User: How can an antibody grip a surface that mixes exposed aromatic and aliphatic side chains with many charged ones? The target is a bacterial gliding motility-associated C-terminal domain-containing protein.

Target: MKVYKGPDIFVPNAFTPNNDGRNDVLKAIPVGIKVFKYFVIYNRYGEKIFHSTNPSQGWNGNLNGRLQPNGVFVWYAEGEDVNGKLITRKGTVLLLQ

Starting antibody Fv: VH: QVQLVQSGAEVKKPGSSVKVSCKASGGTYNIYRMSWVRQAPGQGLEWMGWIMTGVSDPNYAQKFQGRVIITADESSNTAYMELNSLKSEDTAVYYCAKSRDDDNFDEGYEMIMAMAIWGQGTMVTVSS VL: DIVLTQTPLSLPVSLGDQASISCRSSQSLLGSDGNTNLHWYLQKPGQSPKLLIYKVSNRASGVPDRFSGSGSGTDFTLKISRVEAEDLGVYFCSQYWSASSITFGAGTKLELK

Computed backbone of the complex, before any changes:
């Protein structure tokens, strides 16, 4: 049984951008979010490598046409619920080829 | 530890504008919530707005909507607050302040908007 | 707008006294998520504000245990069990309700008799 825990934004902890049609794109998954604001990813050097204001867009593991090496990346995501309350999340994600 | 250093004091005439800078240092990622708070002489604290620096996403207090512009320059790790159409009642110390940040990347956190790190303040004097 | 009313506005004390400062909100600060984002700051003379207590009762890093916060709904209290000279200054309560709703109380000046 799933229990709704209020508005949230979920991001998987790993993805495999190898073009097999499974887990090739890393997306933020908003739940109970009226206004999605952003999803952004940084590499371990603090460089921003992905930024989107559209929750249908995700990161395919590339920066400037070059697939990033296997490793850990940091993400941030934010939106507002129906009451204007700010829902902000951050975490890590493992890129596996 | 993040540290915030603000630009120096300014003296302005009514009707002009001021732009105060706030340079952040000591962090790994240039993404954090930066508020601007002012304090008139002998008075309390007044929140003006914030920006999420890494994505240049500002929000403004209703009182200042239309007069304040909050921006950030990612390359210099510097946030800015510009206040237009200055009046004598805008004379105040202006602070930048970073919201509390939980460093636990394995769990989500909720933004509580507690301002844990403050700049030294910038005195802006508006007089004829 | 959510108004925070602090009492007293001035609190004269002797060193070693207990002190109690009240903050009352114009509406309940209990969010639908069960959180209450009511915070306390101290501003010492000539200094920037410093966070003391977040979310009603949690002491910020480095804040001595003589500081405690309590309350719920609309009524909140900051207590100092034994006032020290370094505690003198102006205390502000603050609230966060939504993206555009951050307000401060008018402040309580803790000063020597």
């Amino acid at each position: 049984m799933k229990v709704y825990k209020g508005p949230d934004i979920f991001v998987p902890n790993a993805f495999t951008p190898n073009n097999d049609g499974r887990n090739d794109v890393l997306k933020a998954i908003p739940v109970g979010i009226k206004v999605f604001k952003y999803f952004v990813i940084y590499n371990r050097y603090g460089e921003k490598i992905f930024h989107s204001t559209n929750p249908s867009q995700g990161w395919n593991g590339n920066l400037n046409g070059r697939l990033q090496p296997n490793g850990v990346f940091v993400w941030y995501a934010e939106g507002e619920d129906v009451n204007g309350k700010l829902i902000t999340r951050k975490g890590t994600v493992l890129l596996l080829q | 530890q993040v540290q915030l250093v603000q630009s120096g004091a300014e003296v302005k005439k009514p009707g002009s504008s001021v732009k105060v800078s706030c340079k952040a240092s000591g962090g790994t990622y240039n993404i954090y919530r930066m508020s601007w708070v002012r304090q008139a002489p002998g008075q309390g604290l007044e929140w003006m707005g914030w920006i999420m620096t890494g994505v240049s996403d500002p929000n403004y207090a209703q009182k200042f909507q239309g007069r304040v512009i909050i921006t950030a320059d990612e390359s210099s790790n510097t946030a800015y607050m510009e206040l237009n159409s200055l009046k004598s009642e805008d004379t105040a110390v202006y602070y930048c302040a970073k919201s509390r940040d939980d460093d636990n990347f394995d769990e989500g956190y909720e933004m509580i908007m507690a301002m844990a790190i403050w700049g030294q303040g910038t005195m802006v004097t508006v007089s004829s | 707008d959510i108004v925070l009313t602090q009492t007293p506005l001035s609190l004269p004390v002797s060193l070693g006294d207990q002190a109690s400062i009240s903050c009352r909100s114009s509406q309940s600060l209990l969010g639908s998520d069960g959180n209450t984002n009511l915070h306390w700051y101290l501003q010492k003379p000539g200094q920037s504000p410093k966070l003391l207590i977040y979310k009603v009762s949690n002491r910020a890093s480095g804040v001595p245990d003589r500081f405690s916060g309590s309350g719920s709904g609309t009524d909140f209290t900051l207590k100092i069990s034994r006032v020290e000279a370094e505690d003198l200054g102006v205390y502000f309560c603050s609230q966060y309700w939504s993206a555009s709703s951050i307000t401060f109380g008018a402040g309580t000046k803790l000063e020597l008799k």

Advisor: The site is mostly strands, so a binder has to cover greasy patches while pairing the charges and backbone groups it buries. Every structure here, and every verdict on whether binding rises, falls or holds, is computed rather than measured. H: and L: mark the antibody's heavy and light chains, and unprefixed residues belong to the target. Numbering is sequential along each chain.

User: The first trial puts methionine in place of H:Asn30, phenylalanine in place of H:Val55, leucine in place of H:Phe105 and tryptophan in place of L:Asp33. What happens?

Advisor: Predicted binding is much weaker, with no reliable pose. H:Val55 originally rests against Tyr38, Val40 and His51, H:Phe105 covers Val74 and Lys90 through Thr92, and L:Asp33 pairs with Lys85. Reshaping two packing groups while removing a charge partner may be too disruptive.

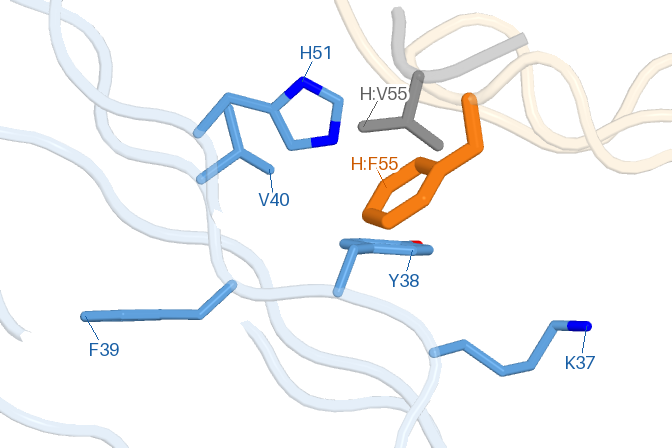
Phenylalanine in place of H:Val55, overlaid near Tyr38, Val40 and His51, with the old side chain gray, the new orange and the target blue. These views use one predicted model apiece and draw its polar contacts as dashes; the description keeps to bonds found in a majority of the models.

User: What about tryptophan in place of H:Tyr29, glycine in place of both H:Asn59 and H:Asp102, and isoleucine in place of H:Gly108?

Advisor: The variant badly underperforms in silico and cannot be placed confidently. In the starting design, H:Tyr29 leans on Val74 and H:Asp102 makes a backbone hydrogen bond with Lys90. The new glycines might loosen their loops, while isoleucine might crowd Arg89 and Lys90.

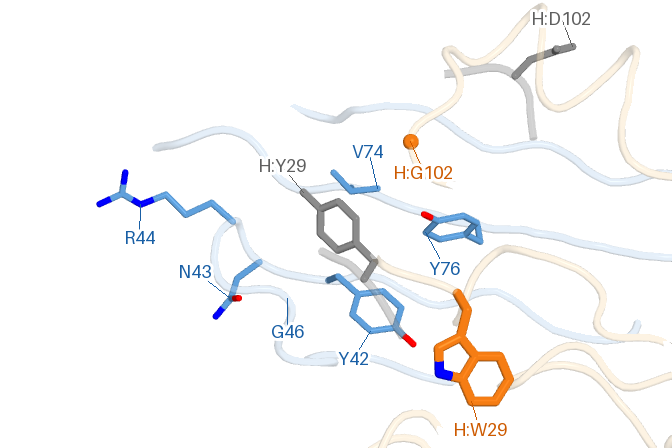
Tryptophan in place of H:Tyr29 and glycine in place of H:Asp102, overlaid near Tyr42, Val74 and Tyr76.

User: And leucine in place of H:Met113?

Advisor: This is predicted to be advantageous, and becomes the best design so far. The methionine has no lasting target contact, whereas leucine brushes Leu86 and Thr88. Its less flexible side chain may suit this nonpolar patch. Elsewhere, backbone hydrogen bonds form from H:Val55 to His51 and from H:Asp102 to Tyr76. H:Asp57 loses its salt bridge with Lys37 but escapes the like charge of Glu78.

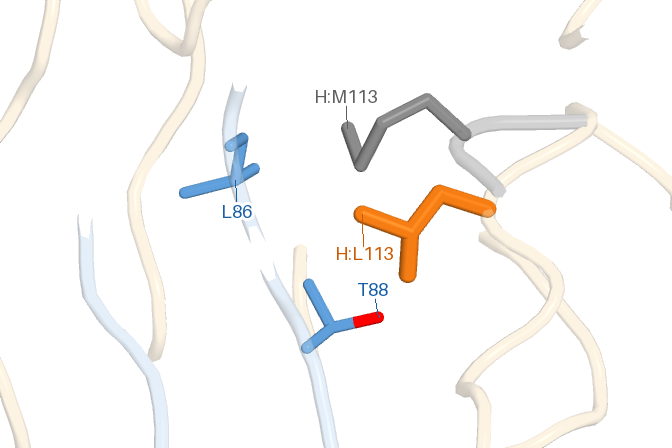
Leucine in place of H:Met113, beside Leu86 and Thr88.

User: How does that design take arginine in place of H:Tyr29, leucine in place of H:Gly108, valine in place of H:Leu113 and isoleucine in place of L:Ser98?

Advisor: The modelled interaction gets far weaker, leaving no trustworthy pose. Arginine brings charge to where the tyrosine meets nonpolar Val74, and valine may fall short of Leu86. The other two mutations add bulk where small residues skim the target.

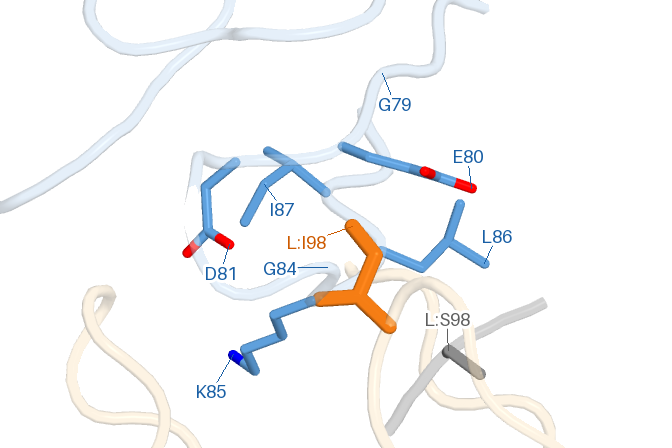
Isoleucine in place of L:Ser98, overlaid near Gly84, Lys85 and Leu86.

User: Suppose there is glutamine in place of H:Asp101, isoleucine in place of L:Gly31, lysine in place of L:Asp33 and valine in place of L:Ala99?

Advisor: That is predicted to be severely damaging, and the binding arrangement becomes uncertain. Lysine could turn L:Asp33's attraction to Lys85 into repulsion, and glutamine removes a negative charge beside Lys90. Neither is isolated from the two added hydrophobic groups.

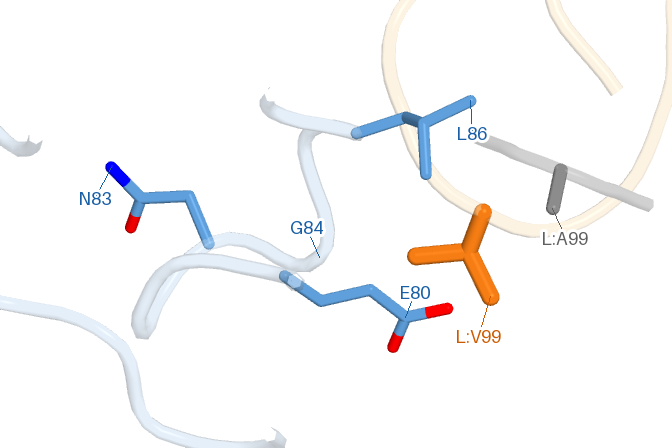
Valine in place of L:Ala99, overlaid near Glu80, Gly84 and Leu86.

User: What comes of tyrosine in place of H:Gly108 and leucine in place of H:Tyr109?

Advisor: Predicted binding is far weaker. The pose moves, taking the new tyrosine to Thr53 and the leucine to Tyr38. The backbone hydrogen bonds of H:Tyr109 and H:Asn104 with Lys90 disappear, suggesting that the new packing poorly compensates for pulling heavy CDR3 off that strand.

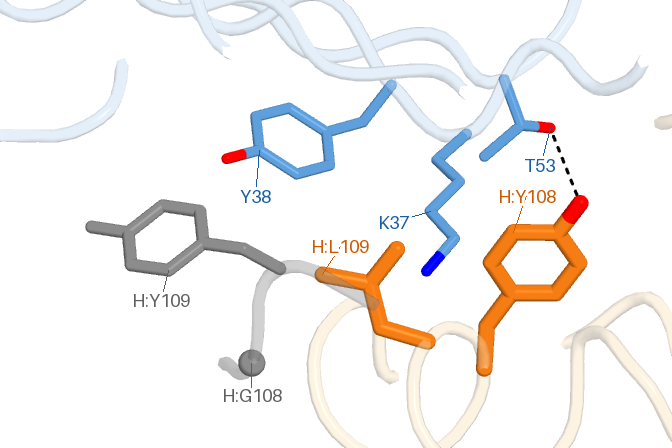
Tyrosine in place of H:Gly108 and leucine in place of H:Tyr109, with Lys37, Tyr38 and Thr53.

User: How about isoleucine in place of H:Tyr29, proline in place of H:Arg33, tryptophan in place of H:Asp101 and glutamate in place of L:Gly31?

Advisor: It underperforms heavily in silico, without a dependable pose. Proline cannot reproduce H:Arg33's salt bridge with Glu78 and may distort heavy CDR1. Tryptophan also puts a large neutral ring where aspartate meets Lys90. Either could contribute.

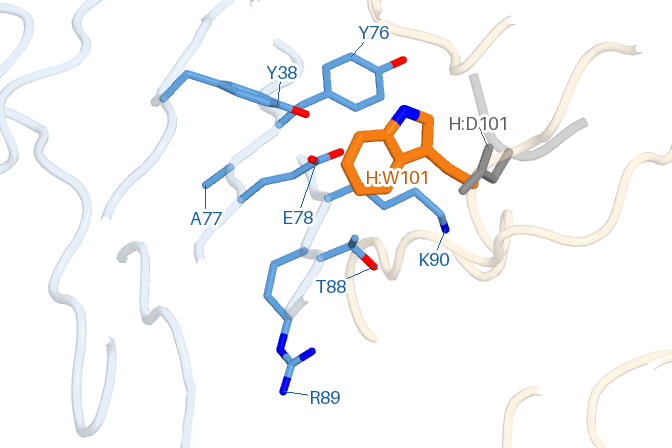
Tryptophan in place of H:Asp101, overlaid near Tyr76, Glu78 and Lys90.

User: What about threonine in place of H:Pro58, proline in place of H:Glu107, serine in place of H:Tyr109 and tyrosine in place of L:Trp97?

Advisor: The modelled interaction gets stronger, and all four carry forward in the best design so far. Serine keeps the backbone pairing with Lys90 and adds another hydrogen bond to it. Threonine and proline come lightly against Lys37 and Lys90 respectively, and proline may steady the loop. L:Tyr97 only grazes Lys85 and Leu86, giving up tryptophan's hydrogen bonds to Asn83 and Leu86. With such trade-offs, no single mutation can take the credit.

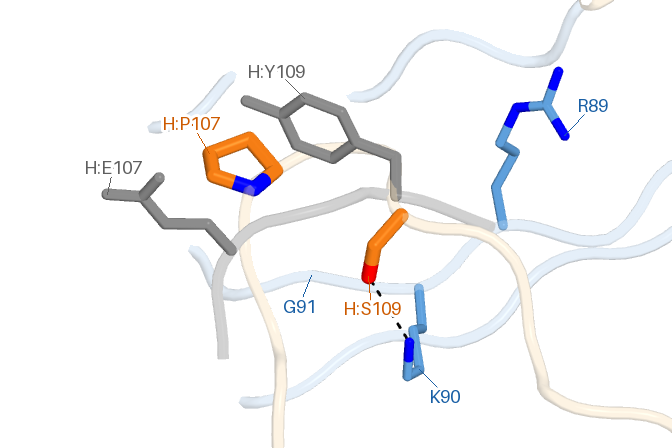
Serine in place of H:Tyr109 and proline in place of H:Glu107, beside Arg89, Lys90 and Gly91.

User: And methionine in place of H:Glu110, with asparagine in place of L:Ser98?

Advisor: The pair is predicted to be very damaging, and no convincing pose emerges. H:Glu110 makes a backbone hydrogen bond with Lys90, while L:Ser98 skirts Gly84 and Lys85. Losing negative charge near a basic strand could matter, but these contacts do not settle the cause.

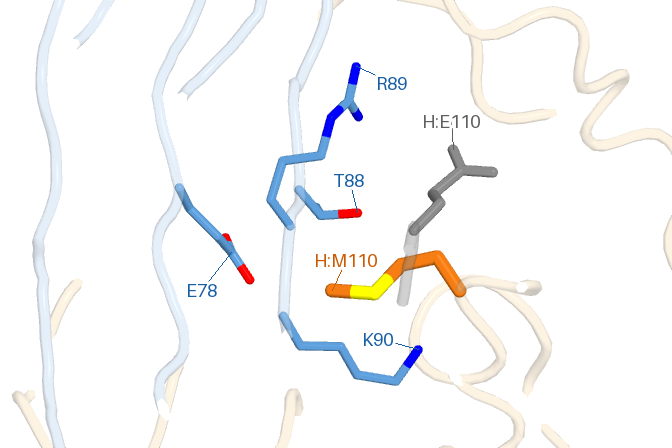
Methionine in place of H:Glu110, overlaid near Thr88, Arg89 and Lys90.

User: What does phenylalanine in place of H:Gly54 do, together with histidine in place of L:Tyr97?

Advisor: Predicted binding is much weaker, and the pose is unresolved. H:Gly54 makes a backbone hydrogen bond with Lys48, a close approach that a ring might obstruct. L:Tyr97 has only slight contacts, though its replacement may contribute too.

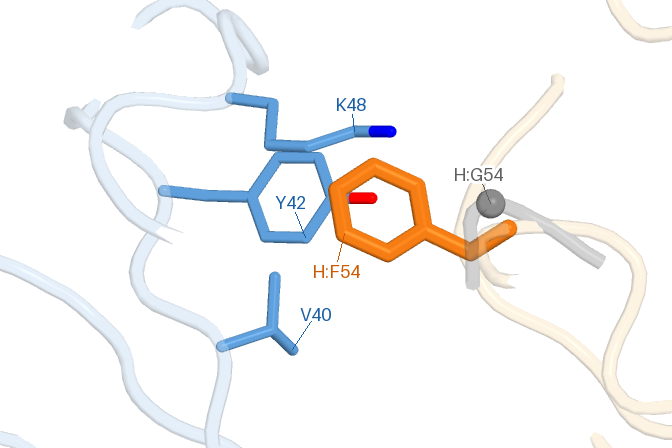
Phenylalanine in place of H:Gly54, overlaid near Val40, Tyr42 and Lys48.

User: What about alanine in place of H:Gly108?

Advisor: It underperforms in silico. Glycine's backbone pairs with that of Lys90, but alanine keeps only a glancing contact. H:Asn104 also loses its hydrogen bond to Lys90, and H:Phe105 leaves Tyr76, although H:Tyr29 regains Val74. Even a methyl group seems to disturb the loop's fit, perhaps because it needs glycine's backbone freedom.

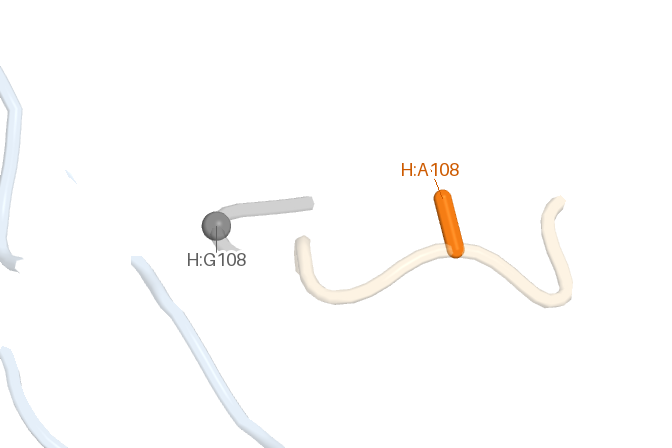
Alanine in place of H:Gly108, with no target residue close enough to draw.

User: And leucine in place of H:Asn30, with glycine in place of L:Ser98?

Advisor: The modelled interaction gets much weaker. Asparagine lies against Tyr42 and Gly46, but leucine keeps only Gly46, while the new glycine stays loosely near Gly84. The antibody repositions, H:Phe105 trades Val74 for Thr88 and Arg89, and hydrogen bonds to Lys37 and Lys90 break. Either mutation could prompt the move.

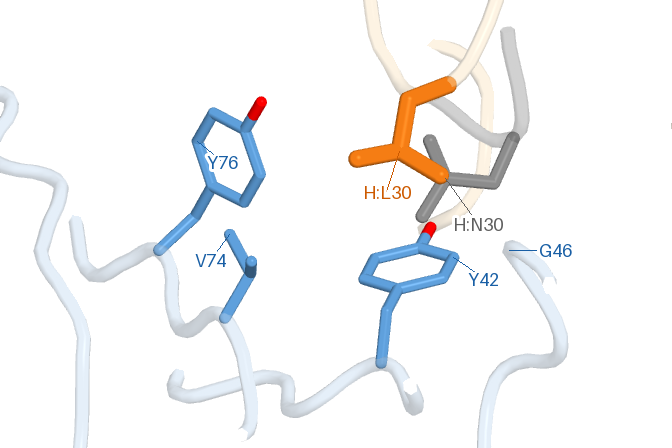
Leucine in place of H:Asn30, near Tyr42 and Gly46.

User: What follows from lysine in place of H:Arg33, phenylalanine in place of H:Gly54, glycine in place of L:Asp33 and serine in place of L:Tyr97?

Advisor: These are predicted to be highly damaging, with no credible pose. Lysine keeps the charge facing Glu78 but has less reach, glycine removes the partner of Lys85, and phenylalanine may again crowd Lys48. Their separate effects remain unknown.

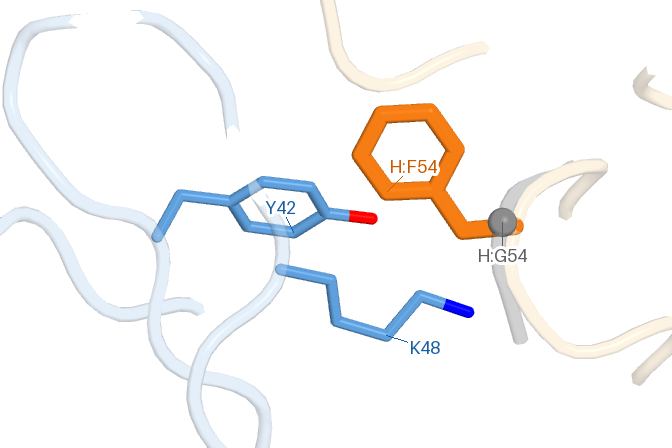
Phenylalanine in place of H:Gly54, overlaid near Tyr42 and Lys48.

User: How do aspartate in place of H:Asn59 and threonine in place of H:Ser109 fare?

Advisor: Predicted binding is far weaker, and the model finds no secure placement. H:Asn59 hydrogen-bonds to Lys37, and H:Ser109 to Lys90. Both replacements could in principle keep those bonds, so the contacts do not explain the loss.

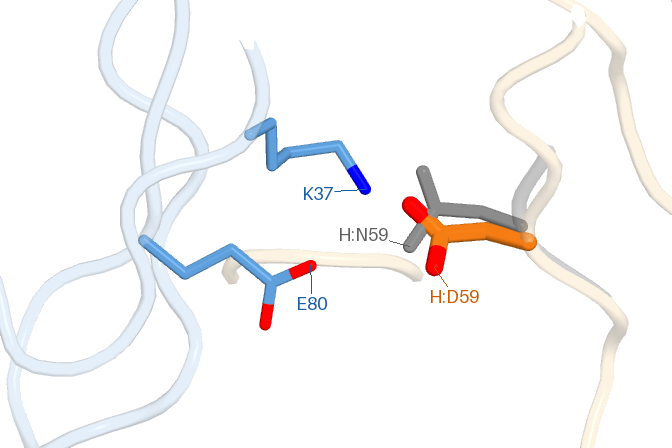
Aspartate in place of H:Asn59, overlaid near Lys37 and Glu80.

User: What about leucine in place of H:Arg100 and tyrosine in place of H:Phe105?

Advisor: This pair outperforms in silico and is kept in the best design so far. Tyrosine preserves the ring's packing against Val74, Tyr76, Lys90 and Gly91 and adds a hydrogen bond to Tyr76, though L:Ala99 loses contact with Glu80. Neither residue at H:100 touches the target consistently, but removing a positive charge could help against this lysine-rich site, so the hydroxyl may not be the whole reason.

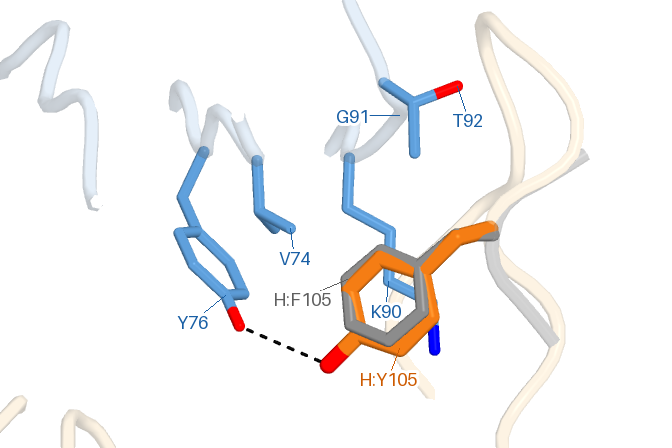
Tyrosine in place of H:Phe105, among Val74, Tyr76, Lys90 and Gly91.

User: And tyrosine in place of H:Gly108 on its own?

Advisor: The modelled interaction gets far weaker. The ring reaches Lys5, but glycine's backbone pairing with Lys90 goes, along with the contacts of H:Asn104 and H:Ser109 to that lysine. Together with the alanine result, this suggests the loop accommodates a side chain here poorly.

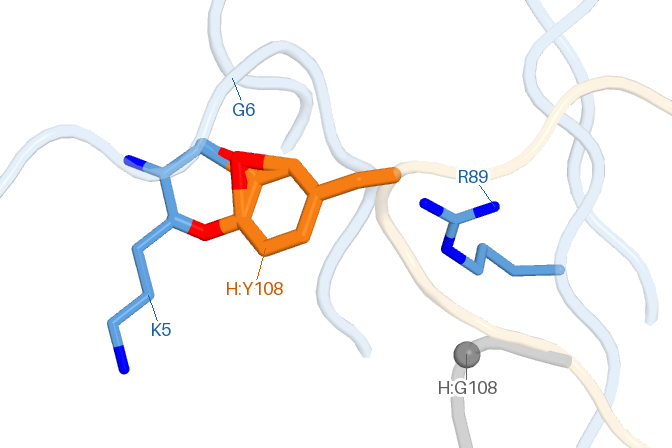
Tyrosine in place of H:Gly108, with Lys5, Gly6 and Arg89.

User: Which design is best overall, and what does this target want?

Advisor: The best carries H:Thr58, H:Leu100, H:Tyr105, H:Pro107, H:Ser109, H:Leu113 and L:Tyr97. Its predicted binding is far stronger than the starting design's, and its interface is modelled confidently.

Final sequence: VH: QVQLVQSGAEVKKPGSSVKVSCKASGGTYNIYRMSWVRQAPGQGLEWMGWIMTGVSDTNYAQKFQGRVIITADESSNTAYMELNSLKSEDTAVYYCAKSLDDDNYDPGSEMILAMAIWGQGTMVTVSS VL: DIVLTQTPLSLPVSLGDQASISCRSSQSLLGSDGNTNLHWYLQKPGQSPKLLIYKVSNRASGVPDRFSGSGSGTDFTLKISRVEAEDLGVYFCSQYYSASSITFGAGTKLELK

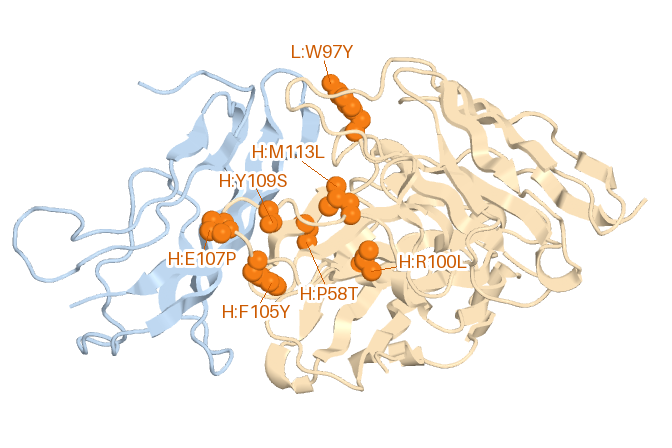
The final complex, with the target pale blue, the binder pale orange and side chains that differ from the start as orange spheres.

The predictions favor a heavy CDR3 fitted closely around Lys90, with acidic side chains at H:101 and H:102, glycine at H:108 and serine at H:109 for backbone pairing, and an aromatic ring at H:105 against Val74 and Tyr76. Hydrophobic packing comes from H:Ile31 on Tyr42 and Tyr76, H:Met52 and H:Val55 on Tyr38, H:Met111 on Tyr76 and Thr88, and H:Trp50 and H:Leu113 on Leu86. Complementary charges pair H:Arg33 with Glu78, H:Asp57 with Lys37 and H:Glu74 with Lys48.

The clearest thing to avoid is a side chain at H:108. On the less certain evidence of combined mutations, the predictions also disfavor bulk at H:54, replacing H:Asn30 or L:Ser98, and removing acidic residues that face the target's lysines.